# Fitting a nanobody to PTPN20

The starting design is a 122-residue nanobody that sits on a mostly loop-built surface of human tyrosine-protein phosphatase non-receptor type 20 (PTPN20).

Target sequence: IMQEFMALELKNLPGEFNSGNQPSNREKNRYRDILPYDSTRVPLGKSKDYINASYIRIVNCGEEYFYIATQGPLLSTIDDFWQMVLENNSNVIAMITREIEGGIIKCYHYWPISLKKPLELKHFRVFLENYQILQYFIIRMFQVVEKSTGTSHSVKQLQFTKWPDHGTPASADSFIKYIRYARKSHLTGPMVVHCSAGIGRTGVFLCVDVVFCAIVKNCSFNIMDIVAQMREQRSGMVQTKEQYHFCYDIVLEV

Starting nanobody: EVQLVESGGGVVQPGGSLRLSCAASGFTVLEYELYWYRQAAGIERELIASITDSGSTNYADSVKGRFTISRDNSENTMYLQMNSLRAEDTGLYYCAKGYRSYYDYRWHLDHWGQGTLVTVSS

Backbone model:
């Protein structure tokens, strides 16, 4: 496990970050040093505007699993985030962070606060239709209405609330149930997955989801290969050796 | 694109008050850690106040209880309220903006204003 992670860290991947480094786009990044590759970034609209988000396609046993890995939205990028979700027809958002952890803002509260008042954005109106608070994650159902057309789209957000400030969860069970629920909820488009930077916890989620799908289909899998594929499409996916080890820990419990 | 413009400096008597403004453009003030520094003649710039993106504030001992940092998202502006001013508060006051680095877990300064002069004299 350790040797595998060190080999992944030592691999020199060619890729460019020109779009995220443009002066006009720098302030759209939560972290100056976490950027999508130009080749895999998610474009916004016909002009291919910038958002800190990456398409991730993982191939295992001839099956392709499609995701968007992205940072936790900033106040200034909330409109962009919802545009991305709608343009890609995504119906599931997996949020693997609390808004504030250890006094540090990890993600802006990009959804409507109450059932009574929608979130008013430039091009969209987002309604919270219902929610359910469980022991380890919160389910929120949204209806997103495009103002210009009146068309609407249903989105389920699943917020995992039990990831510790440091390290990984002591028990894999809660995270396993979270991932399985997210997969069951998926209907259309890539699953949108984010934490704060969109590389660490997000990477663990994607890896384990692919493995679970492989197990269901009675297919082989290789965690090192899955993480290598992710890292080719978004730099630094599965950030730490502890997170990498946790991917194996989760798989062993299933 | 990113600009910070200080205003509100001037001449004031000891014990007086001033309110400095730092008008920001090219970024949203609520998303960043922001700072007030001052520079007296012959001295290096001194951090006197900071406000985090979550709203937590910190002050240098020399100004604690007399100065208050704040921000207003609707005006995209940071403020420094300076009360009970003293001669040693004389100097050039700068606002500054940070950015986050993920891998070193810190805020780093990247933009500065031009400064506004505060003179406390009788």
């Amino acid at each position: 496990i350790m040797q595998e992670f060190m080999a992944l860290e030592l691999k020199n991947l060619p890729g460019e970050f020109n779009s995220g480094n443009q002066p006009s786009n720098r302030e759209k990044n939560r972290y100056r040093d976490i950027l999508p590759y130009d080749s895999t970034r998610v474009p916004l609209g016909k002009s291919k505007d910038y958002i800190n988000a990456s398409y991730i396609r993982i191939v295992n046993c001839g099956e392709e699993y499609f995701y968007i890995a992205t940072q936790g939205p900033l106040l200034s990028t909330i409109d962009d985030f919802w545009q991305m979700v709608l343009e890609n027809n995504s119906n599931v958002i997996a949020m693997i962070t609390r808004e504030i952890e250890g006094g540090i803002i990890k993600c802006y509260h990009y959804w409507p606060i109450s059932l009574k008042k929608p979130l008013e954005l430039k091009h969209f109106r987002v309604f919270l239709e219902n929610y359910q608070i469980l022991q380890y994650f919160i389910i929120r159902m949204f209806q997103v209405v495009e103002k210009s057309t009146g068309t609407s789209h249903s989105v389920k957000q699943l917020q995992f609330t039990k990831w510790p400030d440091h390290g990984t969860p002591a028990s894999a069970d809660s995270f396993i149930k979270y991932i399985r629920y997210a997969r069951k909820s998926h209907l259309t488009g890539p699953m949108v997955v984010h934490c704060s930077a969109g590389i660490g916890r997000t990477g663990v989620f994607l890896c384990v989801d692919v493995v679970f799908c492989a197990i269901v289909k009675n297919c082989s899998f290789n965690i090192m290969d899955i993480v290598a594929q992710m890292r080719e499409q978004r730099s630094g996916m599965v950030q730490t050796k502890e997170q990498y080890h946790f991917c194996y820990d989760i798989v062993l419990e299933v | 694109e990113v600009q910070l413009v200080e205003s509100g400096g001037g001449v004031v008597q000891p014990g007086g008050s001033l309110r400095l403004s730092c008008a920001a453009s090219g970024f949203t003030v609520l998303e960043y850690e922001l700072y007030w520094y001052r520079q007296a003649a012959g001295i290096e710039r001194e951090l006197i106040a900071s406000i985090t993106d979550s709203g937590s504030t910190n002050y240098a001992d020399s100004v604690k209880g007399r100065f208050t940092i704040s921000r207003d998202n609707s005006e995209n502006t940071m403020y420094l309220q300076m009360n009970s001013l003293r001669a040693e508060d004389t100097g050039l006051y700068y606002c500054a903006k940070g950015y986050r680095s993920y891998y070193d877990y810190r805020w780093h300064l990247d933009h500065w204003g031009q400064g506004t002069l505060v003179t406390v004299s009788s």

Numbering runs sequentially along each chain, not by an antibody scheme. Of the binder's three variable loops, CDR1 meets target Glu27 and Leu74 to Ser76, CDR2 rests against target Ile105, and CDR3 follows target Tyr31 to Ile34. All structures and binding changes here are computed, not measured. The starting design serves as the first lead.

## CDR3 and its neighbouring loops

Design 1 combines Phe27→Ala, Tyr99→Thr, Arg100→Val and Tyr102→Trp. Binder Phe27 touches target Glu27, Tyr99 lies against target Arg32, and Arg100 meets target Tyr31, Arg32 and Ile105. Binder Tyr102 nestles among target Tyr31, Ile34, Ala197, Ile199 and Gln239. True or false: these mutations weaken predicted binding.

Result: True, it becomes far weaker. The nanobody cannot be placed reliably, so its new contacts are unknown, and no single mutation can be blamed.

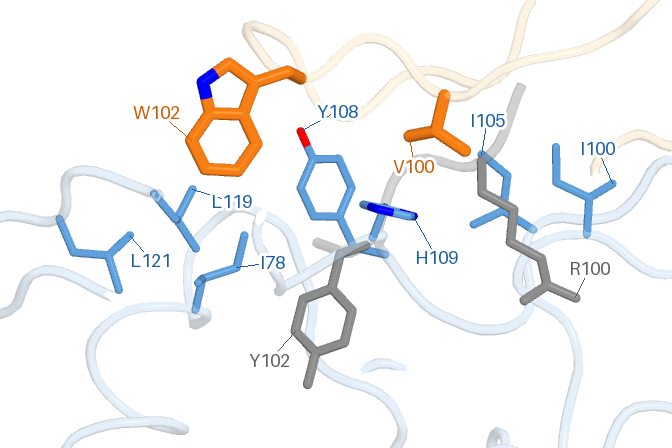
Tyr102→Trp and Arg100→Val near target Ile105, Tyr108 and His109, with the old binder overlaid on the new pose, old side chains gray, new ones orange and target residues blue. In every panel, a dashed line is a polar contact in that particular model; a bond that most other predictions lack is treated as absent in the text.

Design 2 makes Val29→Phe, Ala96→Val and Tyr105→Glu. Of the old residues, only Tyr105 has a steady contact, a hydrogen bond to target Gln239. How would you rate this set?

Result: Very harmful to predicted binding. The bond to target Gln239 disappears and CDR1 rearranges its contacts. Binder Glu31 gives up its hydrogen bonds to target Ser76 and pairs with target Arg30, while binder Thr28 picks up target Leu75 and Ser76. The bulky Phe29 may be distorting the loop.

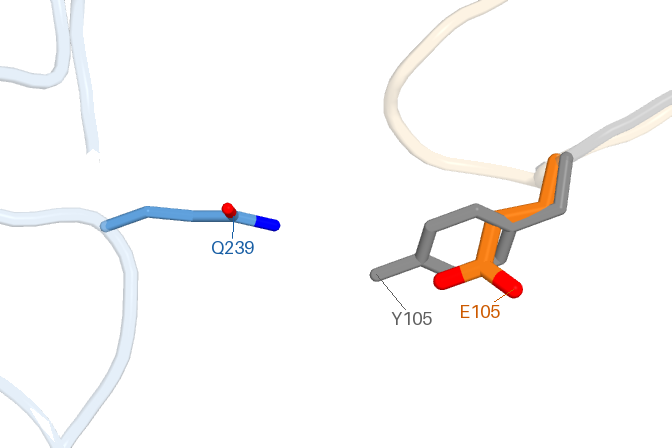
Tyr105→Glu, shown with target Gln239.

Design 3 repeats Ala96→Val and Tyr105→Glu, now with Leu30→Thr and His108→Tyr. Binder Leu30 grazes target Leu75, and His108 has no lasting contact. How does predicted affinity change?

Result: It rises, and this design becomes the current lead. Glu105 again lacks the bond to target Gln239, and the other new residues add no contacts. Binder Lys97 settles against target Glu27, while binder Tyr32 loses its bond to that side chain. These shifts do not clearly explain the gain, but the comparison makes Val29→Phe the main suspect in design 2.

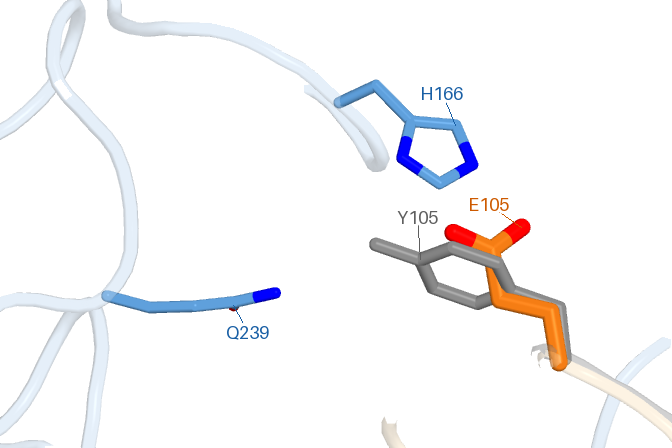
Tyr105→Glu, shown with target His166 and Gln239.

Design 4 makes Thr30→Leu, Ser50→Ala and Tyr108→His. Binder Thr30 brushes target Leu75, and the other two have no regular target partner. True or false: this design is predicted to outperform the current lead.

Result: False, the two roughly tie, and the lead stays. Leu30 skims target Leu75 as threonine does, and Ala50 and His108 gain no partner, so these positions probably contribute little here.

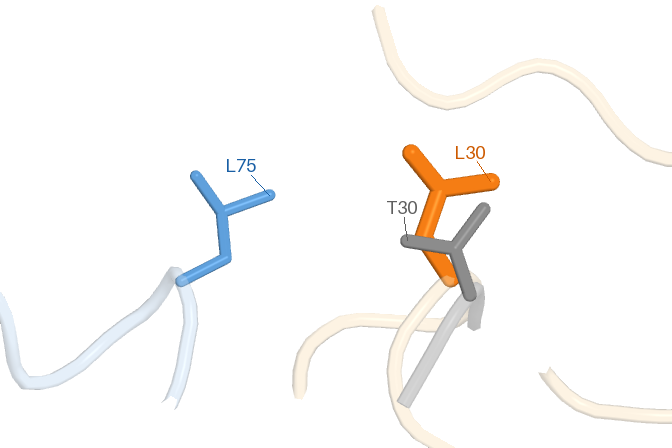
Thr30→Leu beside target Leu75.

## Along CDR3

Design 5 carries only Tyr102→Ile. Besides sitting in its pocket, binder Tyr102 hydrogen-bonds to target Gln239 and, through its backbone, to target Asp33. What is the mutation likely to do to binding?

Result: It is predicted to diminish it greatly, and no dependable binding position emerges. Isoleucine is hydrophobic but shorter, with neither ring nor hydroxyl, so it probably cannot fill the pocket or satisfy its polar partner.

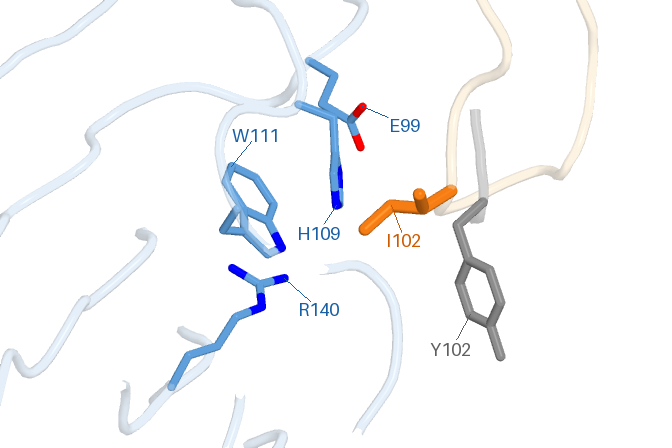
Tyr102→Ile, with the old binder overlaid on the new pose, near target Glu99, His109, Trp111 and Arg140.

Design 6 makes Ser101→Thr, replacing a serine that hydrogen-bonds to target Asp33. True or false: this gives a weaker predicted binder.

Result: False; predicted binding barely shifts, so the mutation is not kept. Thr101 rests against target Asp33 without the hydrogen bond, and binder Thr30 and Glu31 reach target Tyr108. The added contact may roughly repay the lost bond.

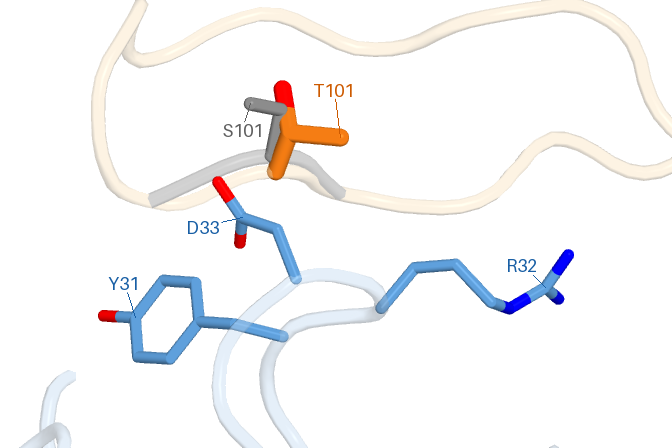
Ser101→Thr beside target Tyr31, Arg32 and Asp33.

Design 7 joins Ser101→Thr to Arg106→Lys and Tyr108→His. Only the serine, bonded to target Asp33, has a steady partner. How would you rate the combination?

Result: Neutral for predicted binding, most likely. Thr101 again leans on target Asp33, while binder Lys106 and His108 form no lasting contacts. Small gains and losses elsewhere appear to cancel.

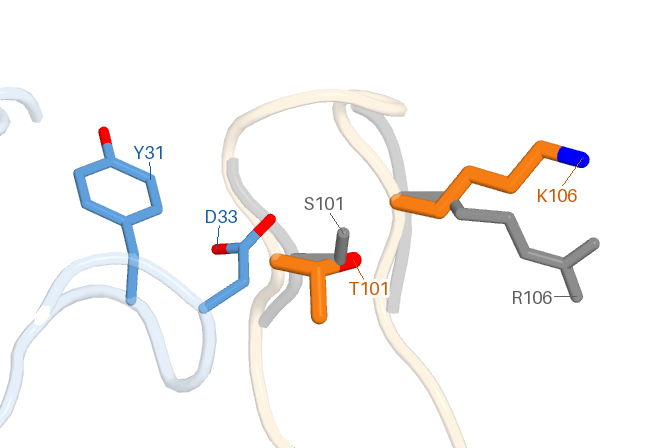
Ser101→Thr and Arg106→Lys, shown with target Tyr31 and Asp33.

Design 8 isolates Tyr108→His, at a binder position with no consistent target contact. What happens to predicted affinity?

Result: It holds steady, and design 3 remains the current lead. Histidine engages the target no more than tyrosine does, which probably explains why either ring serves.

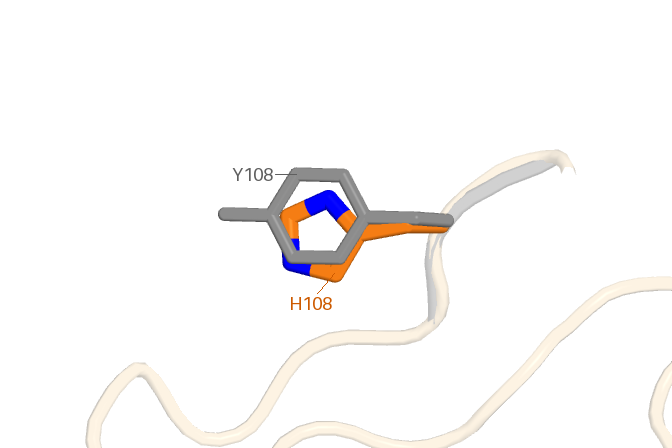
Binder Tyr108→His, with no target residue close enough to draw.

## CDR1, CDR2 and the interface rim

Design 9 pairs Thr30→Leu with Glu33→His. Binder Thr30 lightly touches target Leu75, and Glu33 has no steady partner. True or false: this design would outperform the current lead in predicted binding.

Result: True, slightly, and it becomes the current lead. Neither new residue holds a target contact, so contacts do not explain the gain. Since Thr30→Leu also appears in the neutral design 4, Glu33→His is the likelier contributor, perhaps by removing a negative charge.

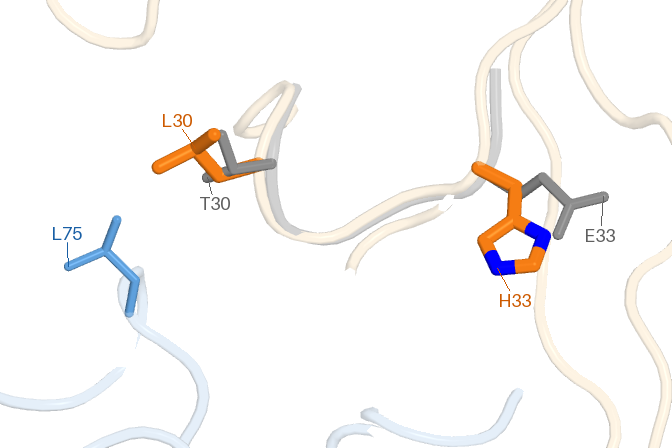
Thr30→Leu and Glu33→His, shown with target Leu75.

Design 10 makes His33→Glu, Thr52→Arg and Tyr108→His. None of the old residues regularly touches the target. What are these mutations likely to do to binding?

Result: They are expected to diminish it slightly. The new residues gain no contacts either. The decline fits a mild preference for histidine at binder position 33, though Arg52 could also matter.

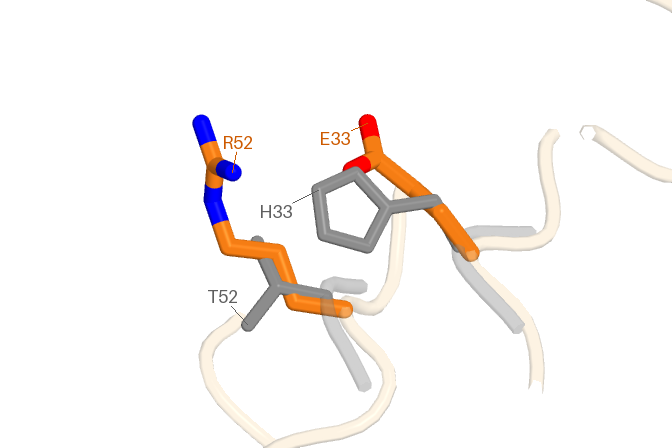
His33→Glu and Thr52→Arg, with no target residue close enough to draw.

Design 11 combines His33→Glu and Tyr108→His with Ser56→Tyr, again replacing residues without steady target partners. True or false: predicted binding weakens.

Result: True, slightly. Tyr56 just reaches target Gly103, and binder Ser54 gains a hydrogen bond to that glycine's backbone, yet there is no net benefit. Both designs that restore binder Glu33 slip, which suggests an indirect effect without isolating it.

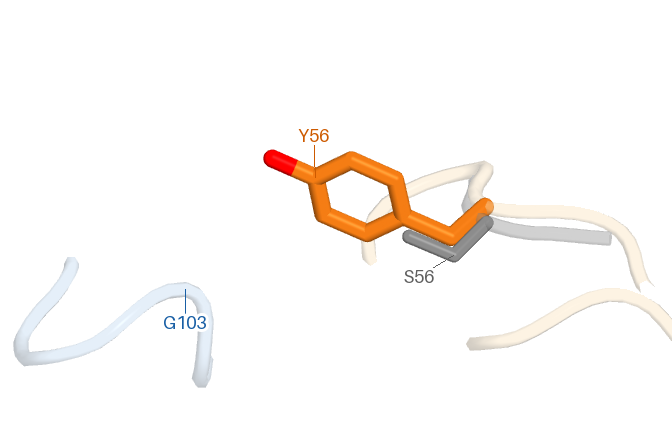
Ser56→Tyr beside target Gly103.

Design 12 makes Thr28→Ile, Leu30→Arg, Ser101→Thr, Tyr108→His and His111→Val. Binder Thr28 grazes target Leu75 and Ser76, Ser101 bonds to target Asp33, and the rest lack lasting contacts. How would you rate this set?

Result: Slightly beneficial to predicted binding, and all five mutations pass into the current lead. Ile28 lies against target Leu75 and Ser76, the backbone of binder Arg30 hydrogen-bonds to target Tyr108, and Thr101 rests on target Asp33. A larger nonpolar side chain plausibly suits the target's leucine, but no single mutation can claim the gain.

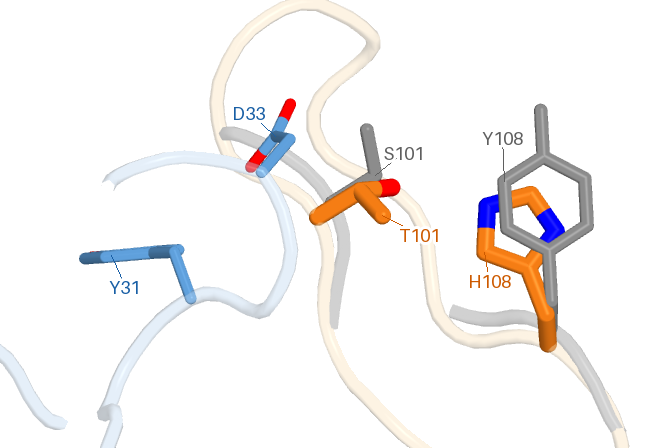
Binder Ser101→Thr and Tyr108→His, shown with target Tyr31 and Asp33.

## CDR3 and the target's Ile105 loop

Design 13 carries only Arg100→Trp. Binder Arg100 lies along target Tyr31, pairs backbone to backbone with target Arg32 and hydrogen-bonds to the backbone of target Ile105. It also sits near the like charges of target Arg30 and Lys106. How does predicted affinity change?

Result: It falls sharply. Trp100 keeps the contacts with target Tyr31 and Arg32 but loses the bond to Ile105, and CDR1 loses some contact with target Leu75. Arginine's flexible reach and hydrogen-bond donors apparently matter more than any repulsion, and the rigid ring may also displace nearby loops.

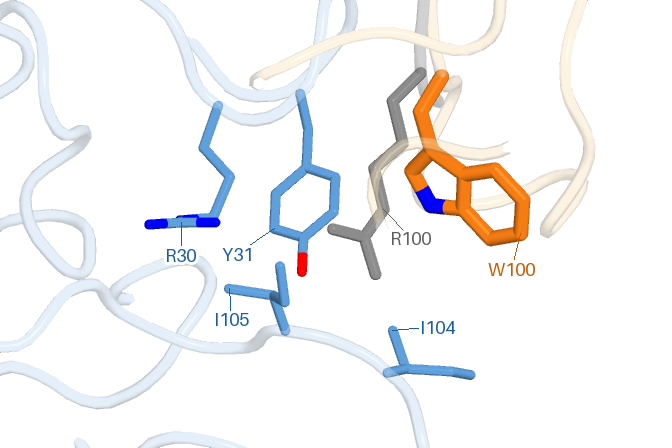
Arg100→Trp among target Arg30, Tyr31, Ile104 and Ile105.

Design 14 makes Arg106→Lys alone, replacing an arginine with no steady target partner. True or false: it is predicted to outperform the current lead.

Result: False, the two are about level, and the lead stays. Lysine keeps the positive charge and adds no contact, so the target probably meets much the same surface.

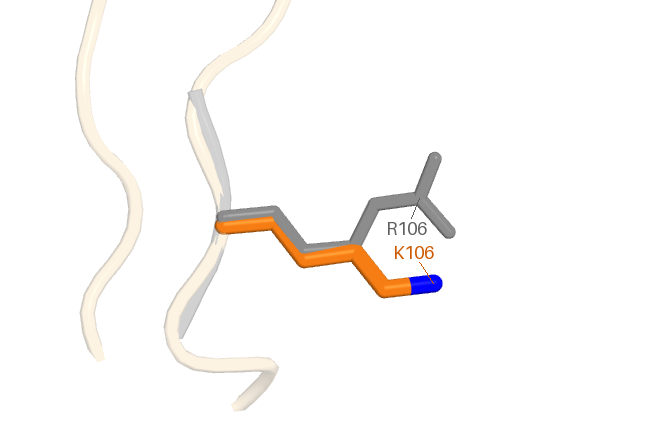
Binder Arg106→Lys, with no target residue close enough to draw.

Design 15 combines Ser54→Ile, Arg100→Tyr and Thr101→Val. Binder Ser54 touches target Ile105, Arg100 meets target Tyr31, Arg32 and Ile105, and Thr101 touches target Asp33. What is this likely to do to binding?

Result: It is predicted to diminish it. Ile54 and Val101 keep their partners, but Tyr100, like tryptophan, lacks the bond to target Ile105. Binder Tyr102 and Tyr103 also lose touch with target Ile199. Losing the arginine is a plausible cause, though the other mutations may share responsibility.

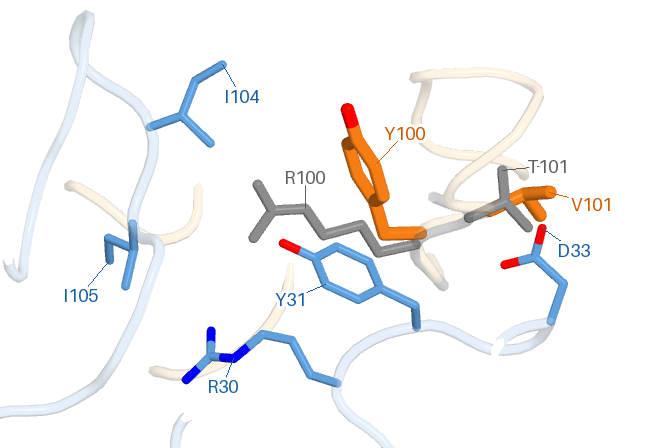
Arg100→Tyr and Thr101→Val among target Arg30, Tyr31, Asp33, Ile104 and Ile105.

## The whole interface

Design 12 is the best overall, with far better predicted binding than the start. It differs from the start by Thr28→Ile, Leu30→Arg, Glu33→His, Ala96→Val, Ser101→Thr, Tyr105→Glu and His111→Val.

Final nanobody: EVQLVESGGGVVQPGGSLRLSCAASGFIVREYHLYWYRQAAGIERELIASITDSGSTNYADSVKGRFTISRDNSENTMYLQMNSLRAEDTGLYYCVKGYRTYYDERWHLDVWGQGTLVTVSS

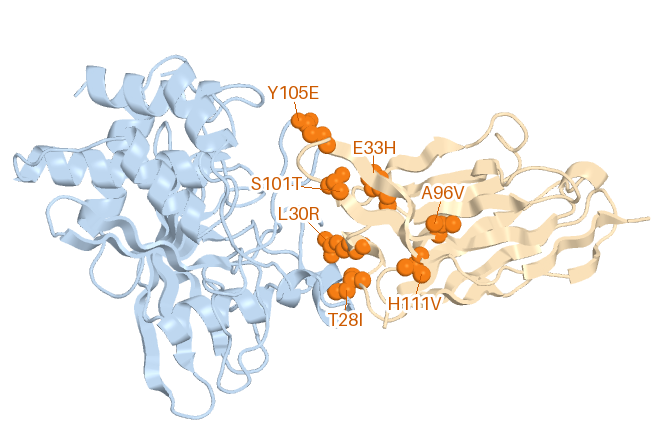
The final complex, with the target pale blue, the binder pale orange and side chains that differ from the start as orange spheres.

The predictions favor a binder anchored by two CDR3 residues: a tyrosine at 102, whose ring fits among target Tyr31, Ile34, Ala197 and Ile199 while it bonds to Gln239, and an arginine at 100, which reaches the backbone of target Ile105. Between them, a small serine or threonine suits target Asp33. Binder Lys97 and Asp110 form salt bridges to target Glu27 and Arg32, and binder Glu31 holds target Leu75 and Ser76, though no mutation tests these three.

At the rim, the predictions tentatively favor a nonpolar isoleucine at binder position 28 and histidine over glutamate at 33. Binder position 106 accepts arginine or lysine, and 108 accepts histidine or tyrosine. The predictions argue against isoleucine at 102, aromatic rings at 100 and, less certainly, a bulky residue at 29, which may disturb CDR1 without itself contacting the target.